A protein surface that mixes greasy patches with lysines and polar backbone sets a binder a hard problem. Apolar side chains must find the greasy patches, charges must find partners, and the binding loop must still fit the exposed edge of a strand. The target here is a PqqD family protein from an Oscillospiraceae bacterium, and the binder is a nanobody, a single antibody domain. Every structure and every binding effect described below comes from computation; none has been measured.

Target sequence: MMLPRSRHLSLKYKFVVREIDGTHVAVAVGKDNEKFNGMIKLNSSGFFIFNLLKNGDVDLDEIVSKLVEKYDVSAENATEVVNAFLDPFKKNNLLEE

Starting nanobody: QVQLQESGGGLVQAGGSLRLSCAVSGSSLSKLSMDWYRQAPGKQRELVASLTIGGSTNYADSVKGRFTITRDNAKNTVYLQMNSLKPEDTAVYYCHATRGYGRRPLVTIDYWGQGTQVTVSS

The two are predicted to dock like this:
């Protein structure tokens, strides 16, 4: 159960991303591939959130605001989308604590 | 986190049998769709057999009636029984798993094993 406290979110591992037919595929690079060997498949909105995490420390509210700004969605719907995105990342220990 | 370890490959004469195993760690099989792929030298990796979470199976036409995918949830292991082997079955066989999150997932995660070599001599 993530917060209500604000804290920065970032990826534990370094990833490279390749696009194949509108699907983005991320794999951990170098020695990080030994720690996480899954291939993460992301749709367009998942890729948008992933890049926010990859590019720097952001908090949940910032990610929600960027979704509202980019897509025509309510803050409530954006929050649901962000939590649905974060759930597999938390379950696979892909976020820095 | 999810790791797949294949075993059971080797050299076998045409007409023979092998059983491949894929031991899964880091997740229950109940959460995964499991597949076997194979890749022969100079060819693209091809789907051989699939097993859905619900237990439905599907097979490549080239192996129907000869290969059987099964699972043992207590051992967290998936098997590929290969009978009536042909030289054309020679390939590296890969275990593959897919985990989706939710109904229309923003994220799915695929896992691949490292492969096990099967060589069928004539």
């Amino acid at each position: 159960m993530m917060l209500p406290r604000s804290r920065h979110l970032s990826l534990k591992y370094k990833f490279v991303v390749r696009e194949i037919d509108g699907t983005h595929v991320a794999v951990a690079v170098g020695k990080d591939n030994e720690k996480f060997n899954g291939m993460i498949k992301l749709n367009s909105s998942g890729f948008f959130i992933f890049n926010l995490l990859k590019n720097g420390d952001v908090d949940l509210d910032e990610i929600v605001s960027k979704l509202v700004e980019k897509y025509d969605v309510s803050a409530e719907n954006a929050t649901e989308v962000v939590n649905a995105f974060l759930d597999p990342f938390k379950k696979n220990n892909l976020l820095e604590e | 986190q999810v790791q797949l370890q294949e075993s059971g490959g080797g050299l076998v004469q045409a007409g023979g049998s092998l059983r491949l195993s894929c031991a899964v760690s880091g997740s229950s099989l109940s959460k995964l769709s499991m597949d076997w792929y194979r890749q022969a030298p100079g060819k693209q990796r091809e789907l051989v057999a699939s097993l859905t979470i619900g237990g439905s199976t599907n097979y490549a036409d080239s192996v129907k009636g000869r290969f059987t995918i099964t699972r043992d949830n207590a051992k967290n292991t998936v098997y590929l029984q290969m009978n009536s082997l042909k030289p054309e079955d020679t390939a590296v066989y890969y275990c593959h798993a897919t985990r989706g999150y939710g109904r229309r997932p923003l994220v799915t995660i695929d896992y691949w094993g490292q492969g096990t070599q099967v060589t069928v001599s004539s």

Residues are numbered sequentially along each chain. The site comprises the target's strand residues Met39 to Leu42, the loop around Phe36 to Gly38, and helical residues that include Val81, Ala84, Phe85, Pro88 and Lys91. The starting nanobody meets it mainly through its third binding loop, CDR3. There, Leu106, Thr108 and Asp110 pair backbone to backbone with the target's Asn43, Lys41 and Met39, while Tyr101, Leu106, Val107 and Ile109 lay side chains against the surface.

With Thr108Asn and Ile109Thr introduced in CDR3, the predicted affinity of the binder for the target falls. In the starting design, Thr108 shares a backbone hydrogen bond with the target's Lys41, and Ile109 sits against Phe36 and Gly38. Neither replacement settles into a clear modelled position. Threonine is more polar than isoleucine and offers less to a phenylalanine, which may contribute, but the two substitutions cannot be separated. The starting design remains the current lead.

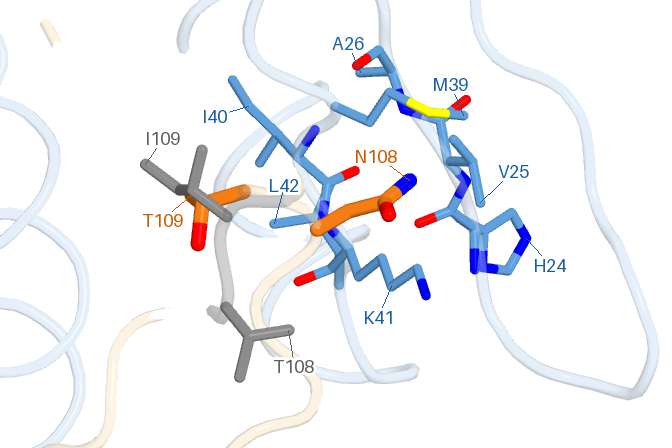
Thr108Asn and Ile109Thr laid onto the earlier design's pose, near the target's Met39, Ile40 and Lys41; the old side chains are gray, the new ones orange and the target's residues blue. Here and below, any dashes link polar atoms that lie close in one sampled model; the text follows the consensus of the predictions, so the two can differ.

The next design to be scored carries Tyr101Asp and Leu106Gly, both in CDR3. Verdict: a predicted loss. Tyr101 had rested on the target's Pro88 and Lys91 and hydrogen-bonded to Asn92; Leu106 had covered Val81, Ala84 and Phe85. Neither new residue has a reliably modelled place. The pair removes an aromatic ring and an apolar side chain together, a plausible reason for the loss, though the shares are unknown. The lead is unchanged.

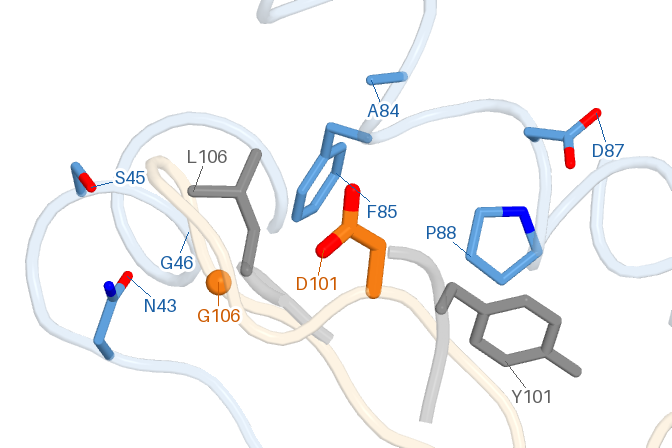
Tyr101Asp and Leu106Gly, with the target's Asn43, Ala84, Phe85 and Pro88.

For the Thr98Glu variant, we'd expect binding to be on par with the current lead's. Thr98, in CDR3, has no steady contact with the target, whereas Glu98 forms a salt bridge with the target's Lys41. The side chain of Gln1 also gains a hydrogen bond to the backbone of Glu34. Asp110 already pairs with Lys41 in the lead, so a second acid may be partly redundant. The substitution is not carried forward.

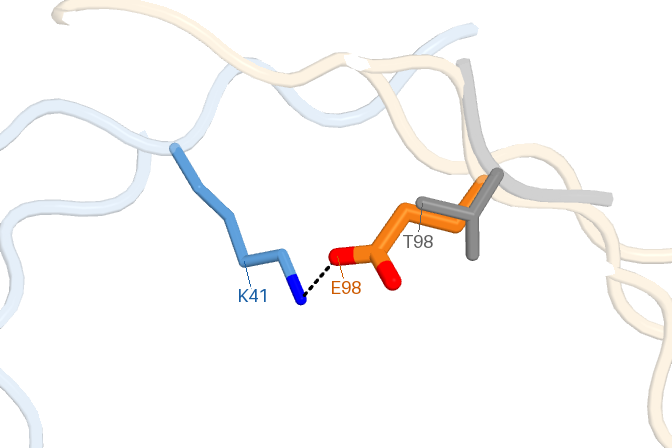
Thr98Glu, with the target's Lys41.

Leu29Ile in CDR1 and Asp110Ala in CDR3 are worth a look together, because the pair is predicted to improve binding to the target. Position 29 has no steady target contact before or after. Asp110 gives up its salt bridge with the target's Lys41, yet Ala110 keeps the backbone pairing with Met39. Trp112 also loses its contact with Met39. The recorded changes are all losses, so the contacts do not explain the gain, and neither substitution can claim it. Both are carried forward in the new lead.

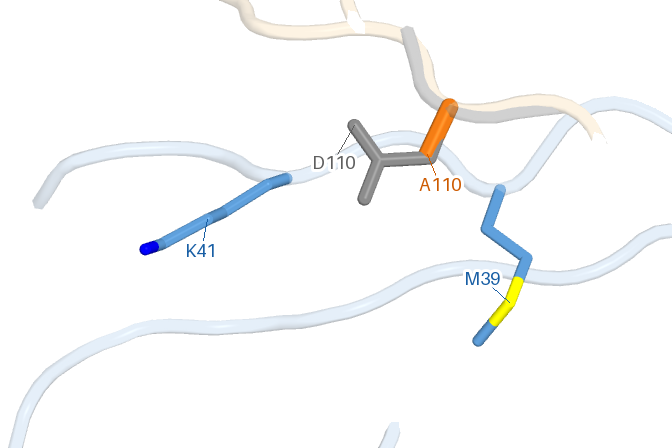
Asp110Ala, with the target's Met39 and Lys41.

Binding to the target is what is examined for the Tyr101Ile variant, and the predicted result is a large loss relative to the current lead. Tyr101 lies against the target's Pro88 in that lead, while Ile101 finds no dependable position. Isoleucine is apolar but has neither an aromatic ring nor a hydroxyl group, so greasiness alone may not be enough here. Tyr101 stays.

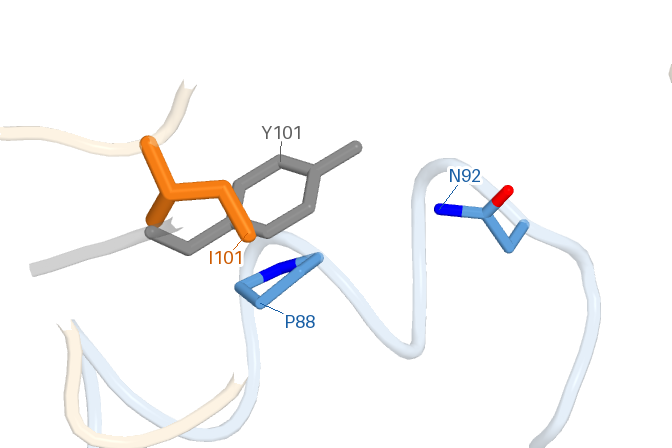
Tyr101Ile, with the target's Pro88 and Asn92.

With Thr108Asp introduced, the predicted affinity of the binder for the target falls. The residue sits mid-CDR3, and its backbone pairing with the target's Lys41 survives the change. An acid beside a lysine might look attractive, but no salt bridge appears between them. The contacts themselves do not explain the loss. The current lead keeps Thr108.

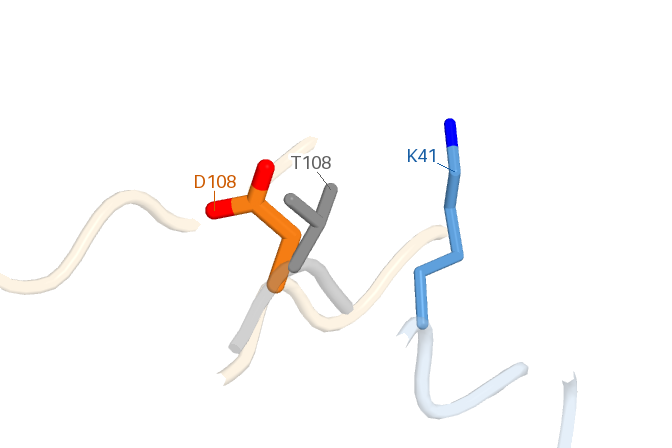
Thr108Asp, with the target's Lys41.

Next to be scored is Ile109Gly. Verdict: a large predicted loss. Ile109 places its branched apolar side chain against the target's Phe36 and Gly38; glycine has no side chain to put there, and its modelled position is uncertain. The missing apolar bulk is the likely reason, and this single substitution points to position 109 itself. The lead stands.

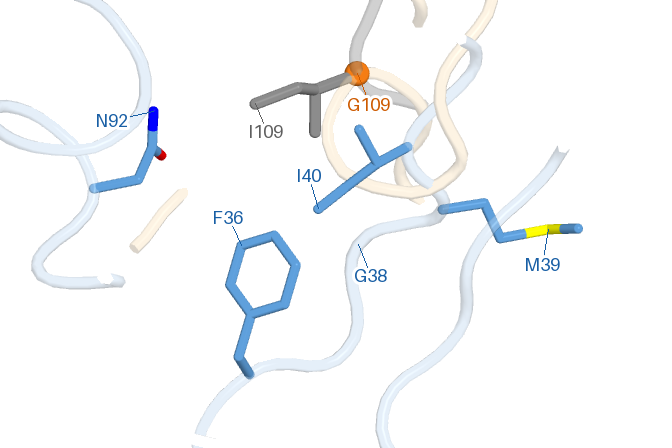
Ile109Gly laid onto the earlier design's pose, near the target's Phe36, Gly38 and Asn92.

For the variant with Ile109Ser and Ala110His, we'd expect binding to be far weaker than the current lead's. The first residue loses its apolar contact with the target's Phe36 and Gly38; the second had supplied a backbone hydrogen bond with Met39. Both replacements are poorly placed in the model. Serine is small and polar, a likely poor substitute for isoleucine against phenylalanine, but histidine's part in the loss cannot be isolated. Neither substitution is kept.

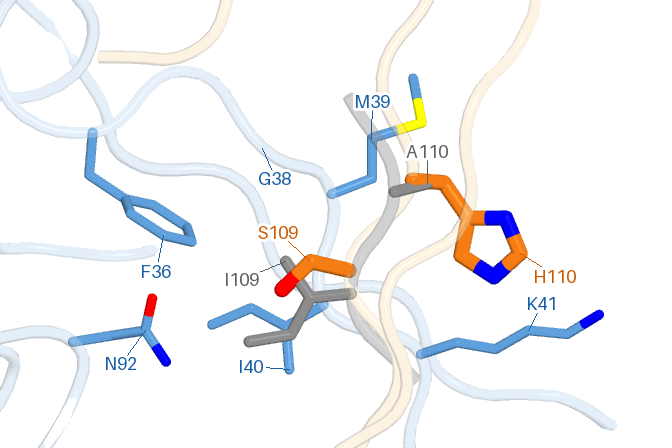
Ile109Ser and Ala110His, with the target's Phe36, Gly38, Met39 and Lys41.

Tyr101Ile and Thr108Trp are worth a look as a pair, because together they are predicted to impair binding to the target severely. Tyr101 had rested on the target's Pro88, and Thr108 had paired through its backbone with Lys41. No clear pose emerges for either new residue. Tyr101Ile alone already brings a large predicted loss, so this pair says little about tryptophan at position 108. The lead is unchanged.

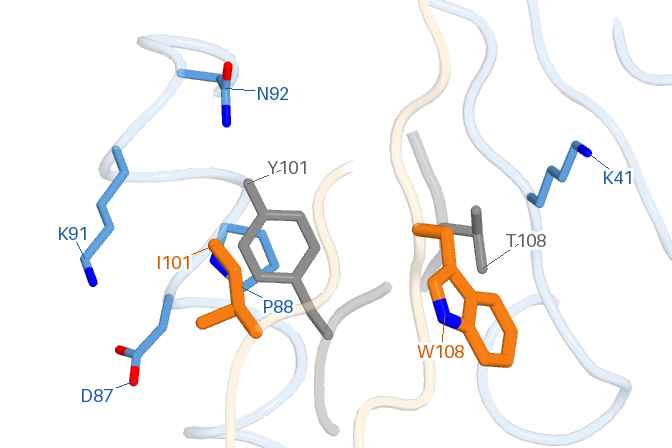
Tyr101Ile and Thr108Trp, with the target's Lys41, Pro88 and Asn92.

Binding to the target is what is examined for the Leu106Tyr variant, and the predicted result is parity with the current lead. Leu106 pairs through its backbone with the target's Asn43 and covers Val81, Ala84 and Phe85. Tyr106 keeps the pairing, still covers Val81 and Ala84, and exchanges Phe85 for the side of Asn43. A large, partly apolar ring may therefore replace leucine without much net cost. The lead retains leucine.

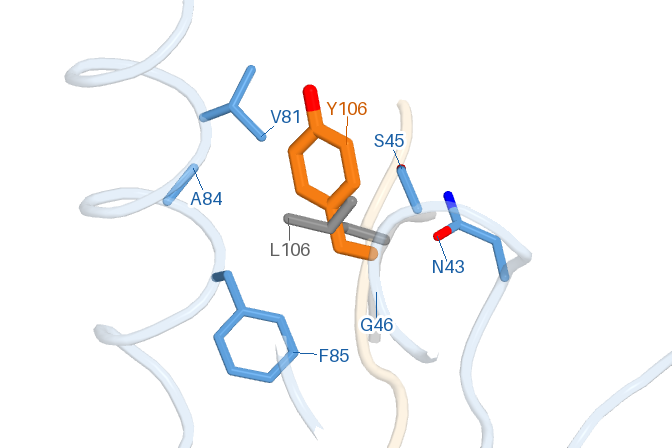
Leu106Tyr, with the target's Asn43, Val81, Ala84 and Phe85.

With Tyr101Met and Ile109Leu introduced, the predicted affinity of the binder for the target falls sharply. Tyr101 had touched the target's Pro88, and Ile109 had touched Phe36 and Gly38; the model places neither replacement with confidence. Both newcomers are apolar, so lost greasiness is an unlikely explanation. Side-chain shape, or the missing tyrosine ring, may matter, but the pair cannot say which. Both original residues remain in the lead.

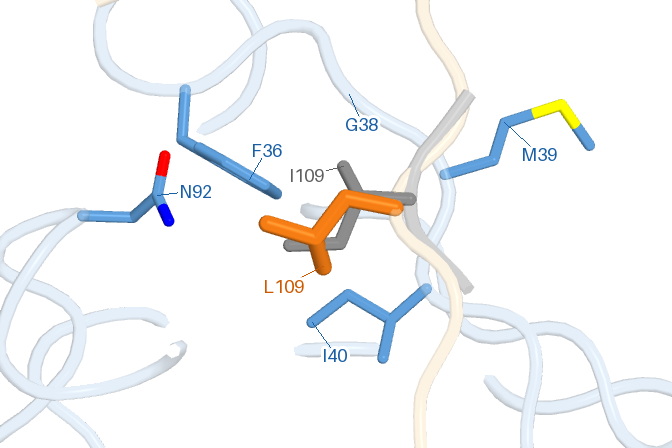
Ile109Leu, with the target's Phe36, Gly38, Ile40 and Asn92.

Next to be scored is Val107Arg, again in CDR3. Verdict: a large predicted loss. Val107 nestles among the target's Leu42, Phe85, Pro88 and Phe89, an almost wholly apolar neighborhood. Arg107 has no settled pose there. A long, charged side chain is probably costly to bury against such a surface. Valine stays in the lead.

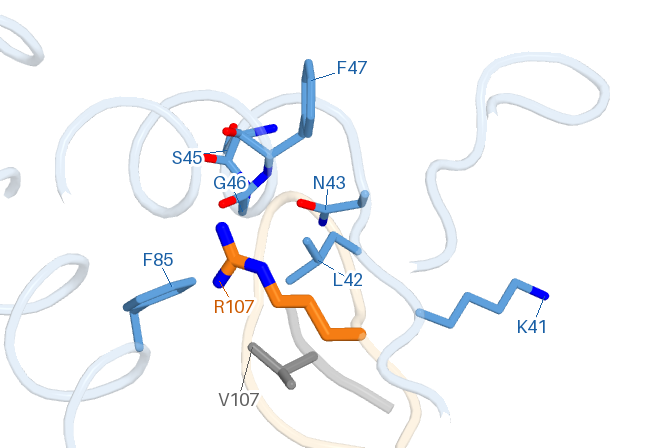
Val107Arg laid onto the earlier design's pose, near the target's Leu42, Asn43 and Phe85.

For the Leu32Tyr variant, we'd expect binding to be far stronger than the current lead's. Position 32 lies in CDR1 and has no steady target contact with either residue. Elsewhere, Gln1 comes to rest on the target's Lys35, and Ile109 adds Asn92 to its contacts. The effect of Tyr32 therefore appears indirect, and these modest changes do not fully account for its size. Leu32Tyr is carried forward, making a new lead.

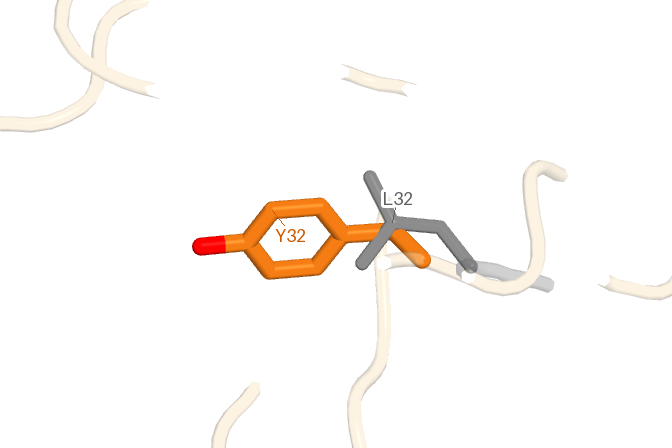
Leu32Tyr in the binder, with no target residue close enough to be drawn.

Leu106Thr is worth a look, because it is predicted to impair binding to the target. In the new lead, Leu106 covers the target's Asn43, Val81, Ala84 and Phe85, as well as pairing with Asn43 through its backbone. Thr106 keeps that pairing, but of the side-chain contacts only Phe85 remains. Threonine's smaller, more polar side chain probably covers the apolar patch less well. Leucine is retained.

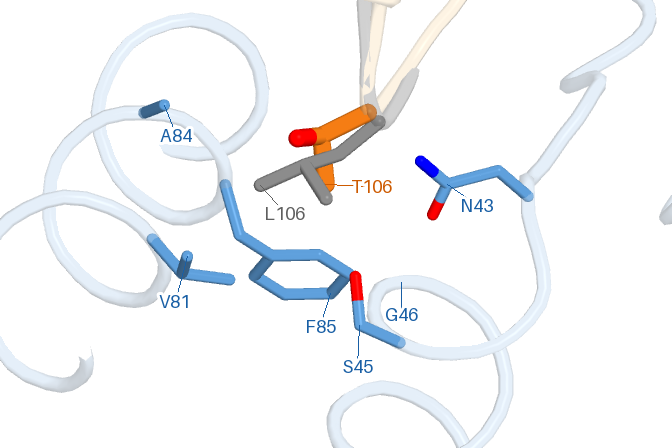
Leu106Thr, with the target's Asn43, Val81, Ala84 and Phe85.

Binding to the target is what is examined for the Leu106Arg variant, and the predicted result is a large loss relative to the current lead. The binder's backbone at position 106 still hydrogen-bonds to the target's Asn43, but the side-chain packing is gone. Neighboring Pro105 gains contacts with Gly46, Val81 and Phe85, evidently without making up the deficit. Arginine's charge is a likely handicap against this largely apolar patch. The lead keeps Leu106.

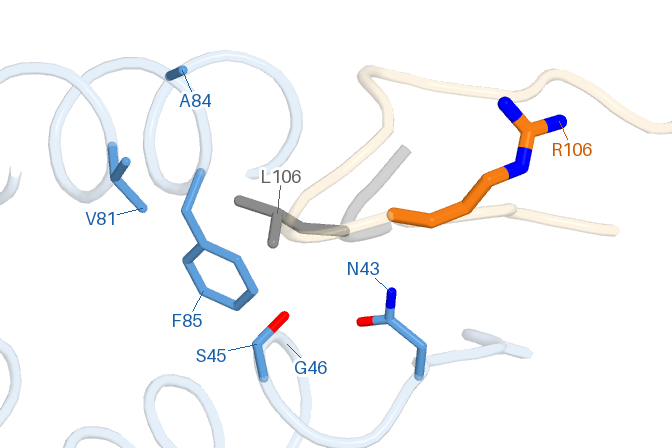
Leu106Arg, with the target's Asn43, Gly46, Val81 and Phe85.

With Thr98Glu introduced into the current lead, the predicted affinity of the binder for the target rises. The uncommitted threonine gives way to a glutamate that forms a salt bridge with the target's Lys41, and Thr108 now also rests on that lysine. Leu106 gains Gly46 but gives up Val81 and Ala84, and Gln1 leaves Lys35. Opposite charges offer a simple reason for the gain. The same substitution brought no clear change when Asp110 was present, perhaps because that acid already engaged Lys41, although positions 29 and 32 also differ. Glu98 joins the new lead.

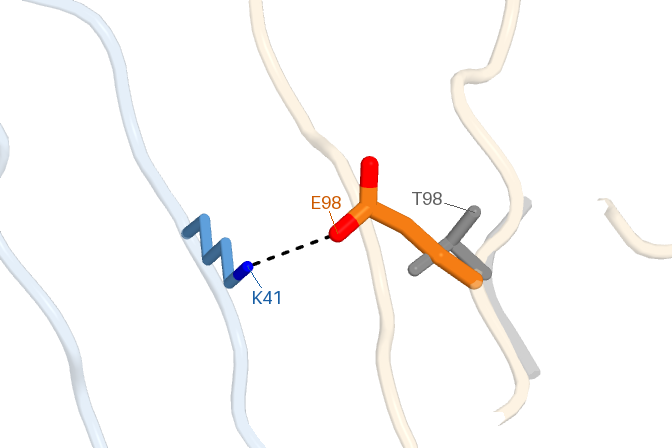
Thr98Glu in the later design, with the target's Lys41.

Next to be scored is Tyr101Leu. Verdict: a large predicted loss. Leu101 still lies on the target's Pro88 and even adds Phe89, but the hydrogen bond that Tyr101 makes with Asn92 disappears. Leu106 also loses Ser45 and Gly46, while Val107 gains Leu42. Arg99 no longer sits near the like-charged Lys91, which ought to help if anything. Leucine cannot replace tyrosine's polar hydroxyl, a likely part of the cost. Tyr101 remains.

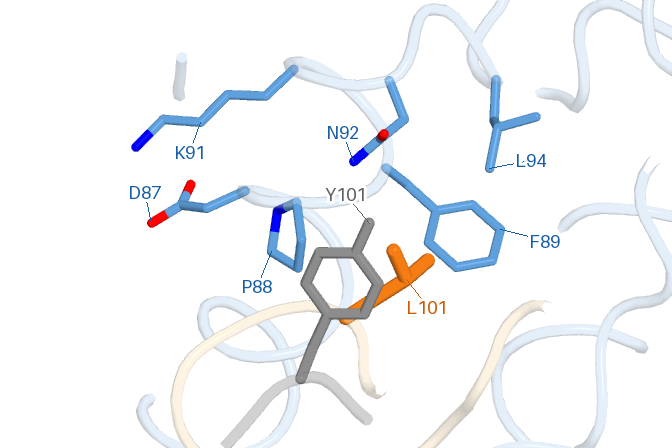
Tyr101Leu, with the target's Pro88, Phe89, Lys91 and Asn92.

For the variant with Tyr101Glu and Ala110Pro, we'd expect binding to be far weaker than the current lead's. Tyr101 had joined a Pro88 contact to a hydrogen bond with the target's Asn92; Ala110 had paired through its backbone with Met39. Neither replacement has a trustworthy pose. Glutamate lacks the aromatic ring, and proline restricts the backbone, so either could contribute; the pair does not apportion the loss. Neither is carried forward.

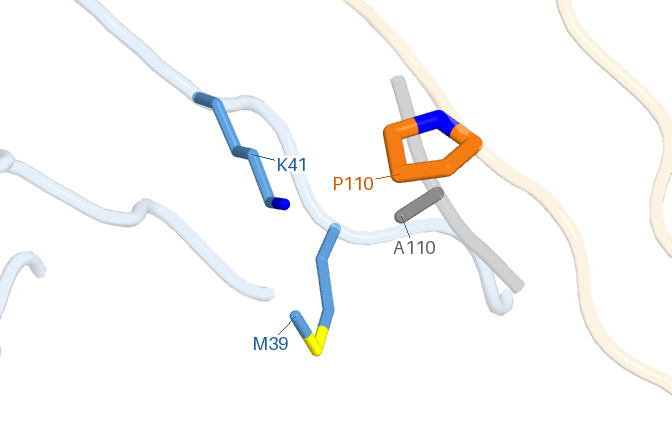
Ala110Pro, with the target's Met39 and Lys41.

The overall best is therefore the lead carrying Leu29Ile, Leu32Tyr, Thr98Glu and Asp110Ala, predicted to bind far more strongly than the starting nanobody.

Best design: QVQLQESGGGLVQAGGSLRLSCAVSGSSISKYSMDWYRQAPGKQRELVASLTIGGSTNYADSVKGRFTITRDNAKNTVYLQMNSLKPEDTAVYYCHAERGYGRRPLVTIAYWGQGTQVTVSS

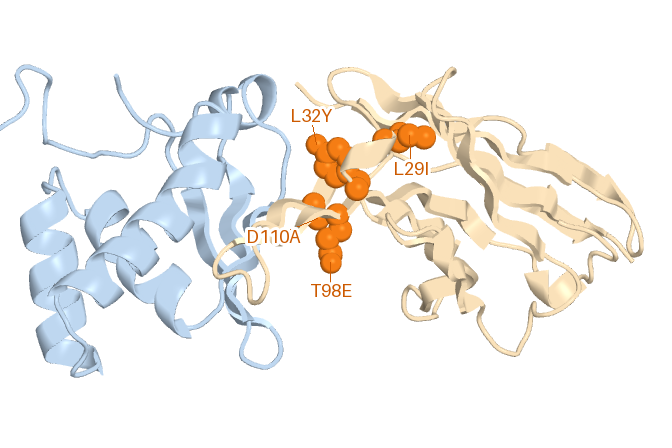
The whole complex, with the target in pale blue, the binder in pale orange and the side chains that differ from the start shown as orange spheres.

What this target wants, as far as the predictions show, is a CDR3 that combines backbone pairing along Met39 to Asn43 with well-matched side chains on either side. Position 101 favors tyrosine, which can both lie on Pro88 and hydrogen-bond to Asn92. Isoleucine and leucine each bring large predicted losses on their own; aspartate, methionine and glutamate also appear in losing designs, but only alongside other changes.

Position 106 favors a sizeable side chain with apolar surface: leucine serves, tyrosine roughly equals it in the one background tried, threonine is weaker and arginine much weaker. Keeping the backbone bond to Asn43 does not rescue the last two. Position 107 faces apolar residues and suits valine; arginine is the only alternative tried, and it is best avoided. Position 109 favors isoleucine against Phe36. Glycine alone is very costly, while threonine, serine and leucine are less certain, each having been tested with a partner.

At position 98, glutamate can engage Lys41, with a benefit that seems to depend on the rest of the binder. At position 108, threonine is the safest choice: aspartate alone weakens predicted binding, despite the nearby lysine. Alanine at position 110 belongs to a favorable pair and keeps the bond to Met39, but its own share is unproven, as is the harm from histidine or proline there. Finally, tyrosine at position 32 is a reminder that a residue without direct target contact can still matter greatly. The predictions favor preserving the apolar contacts and Tyr101 first, then adding charge where a lysine can answer it.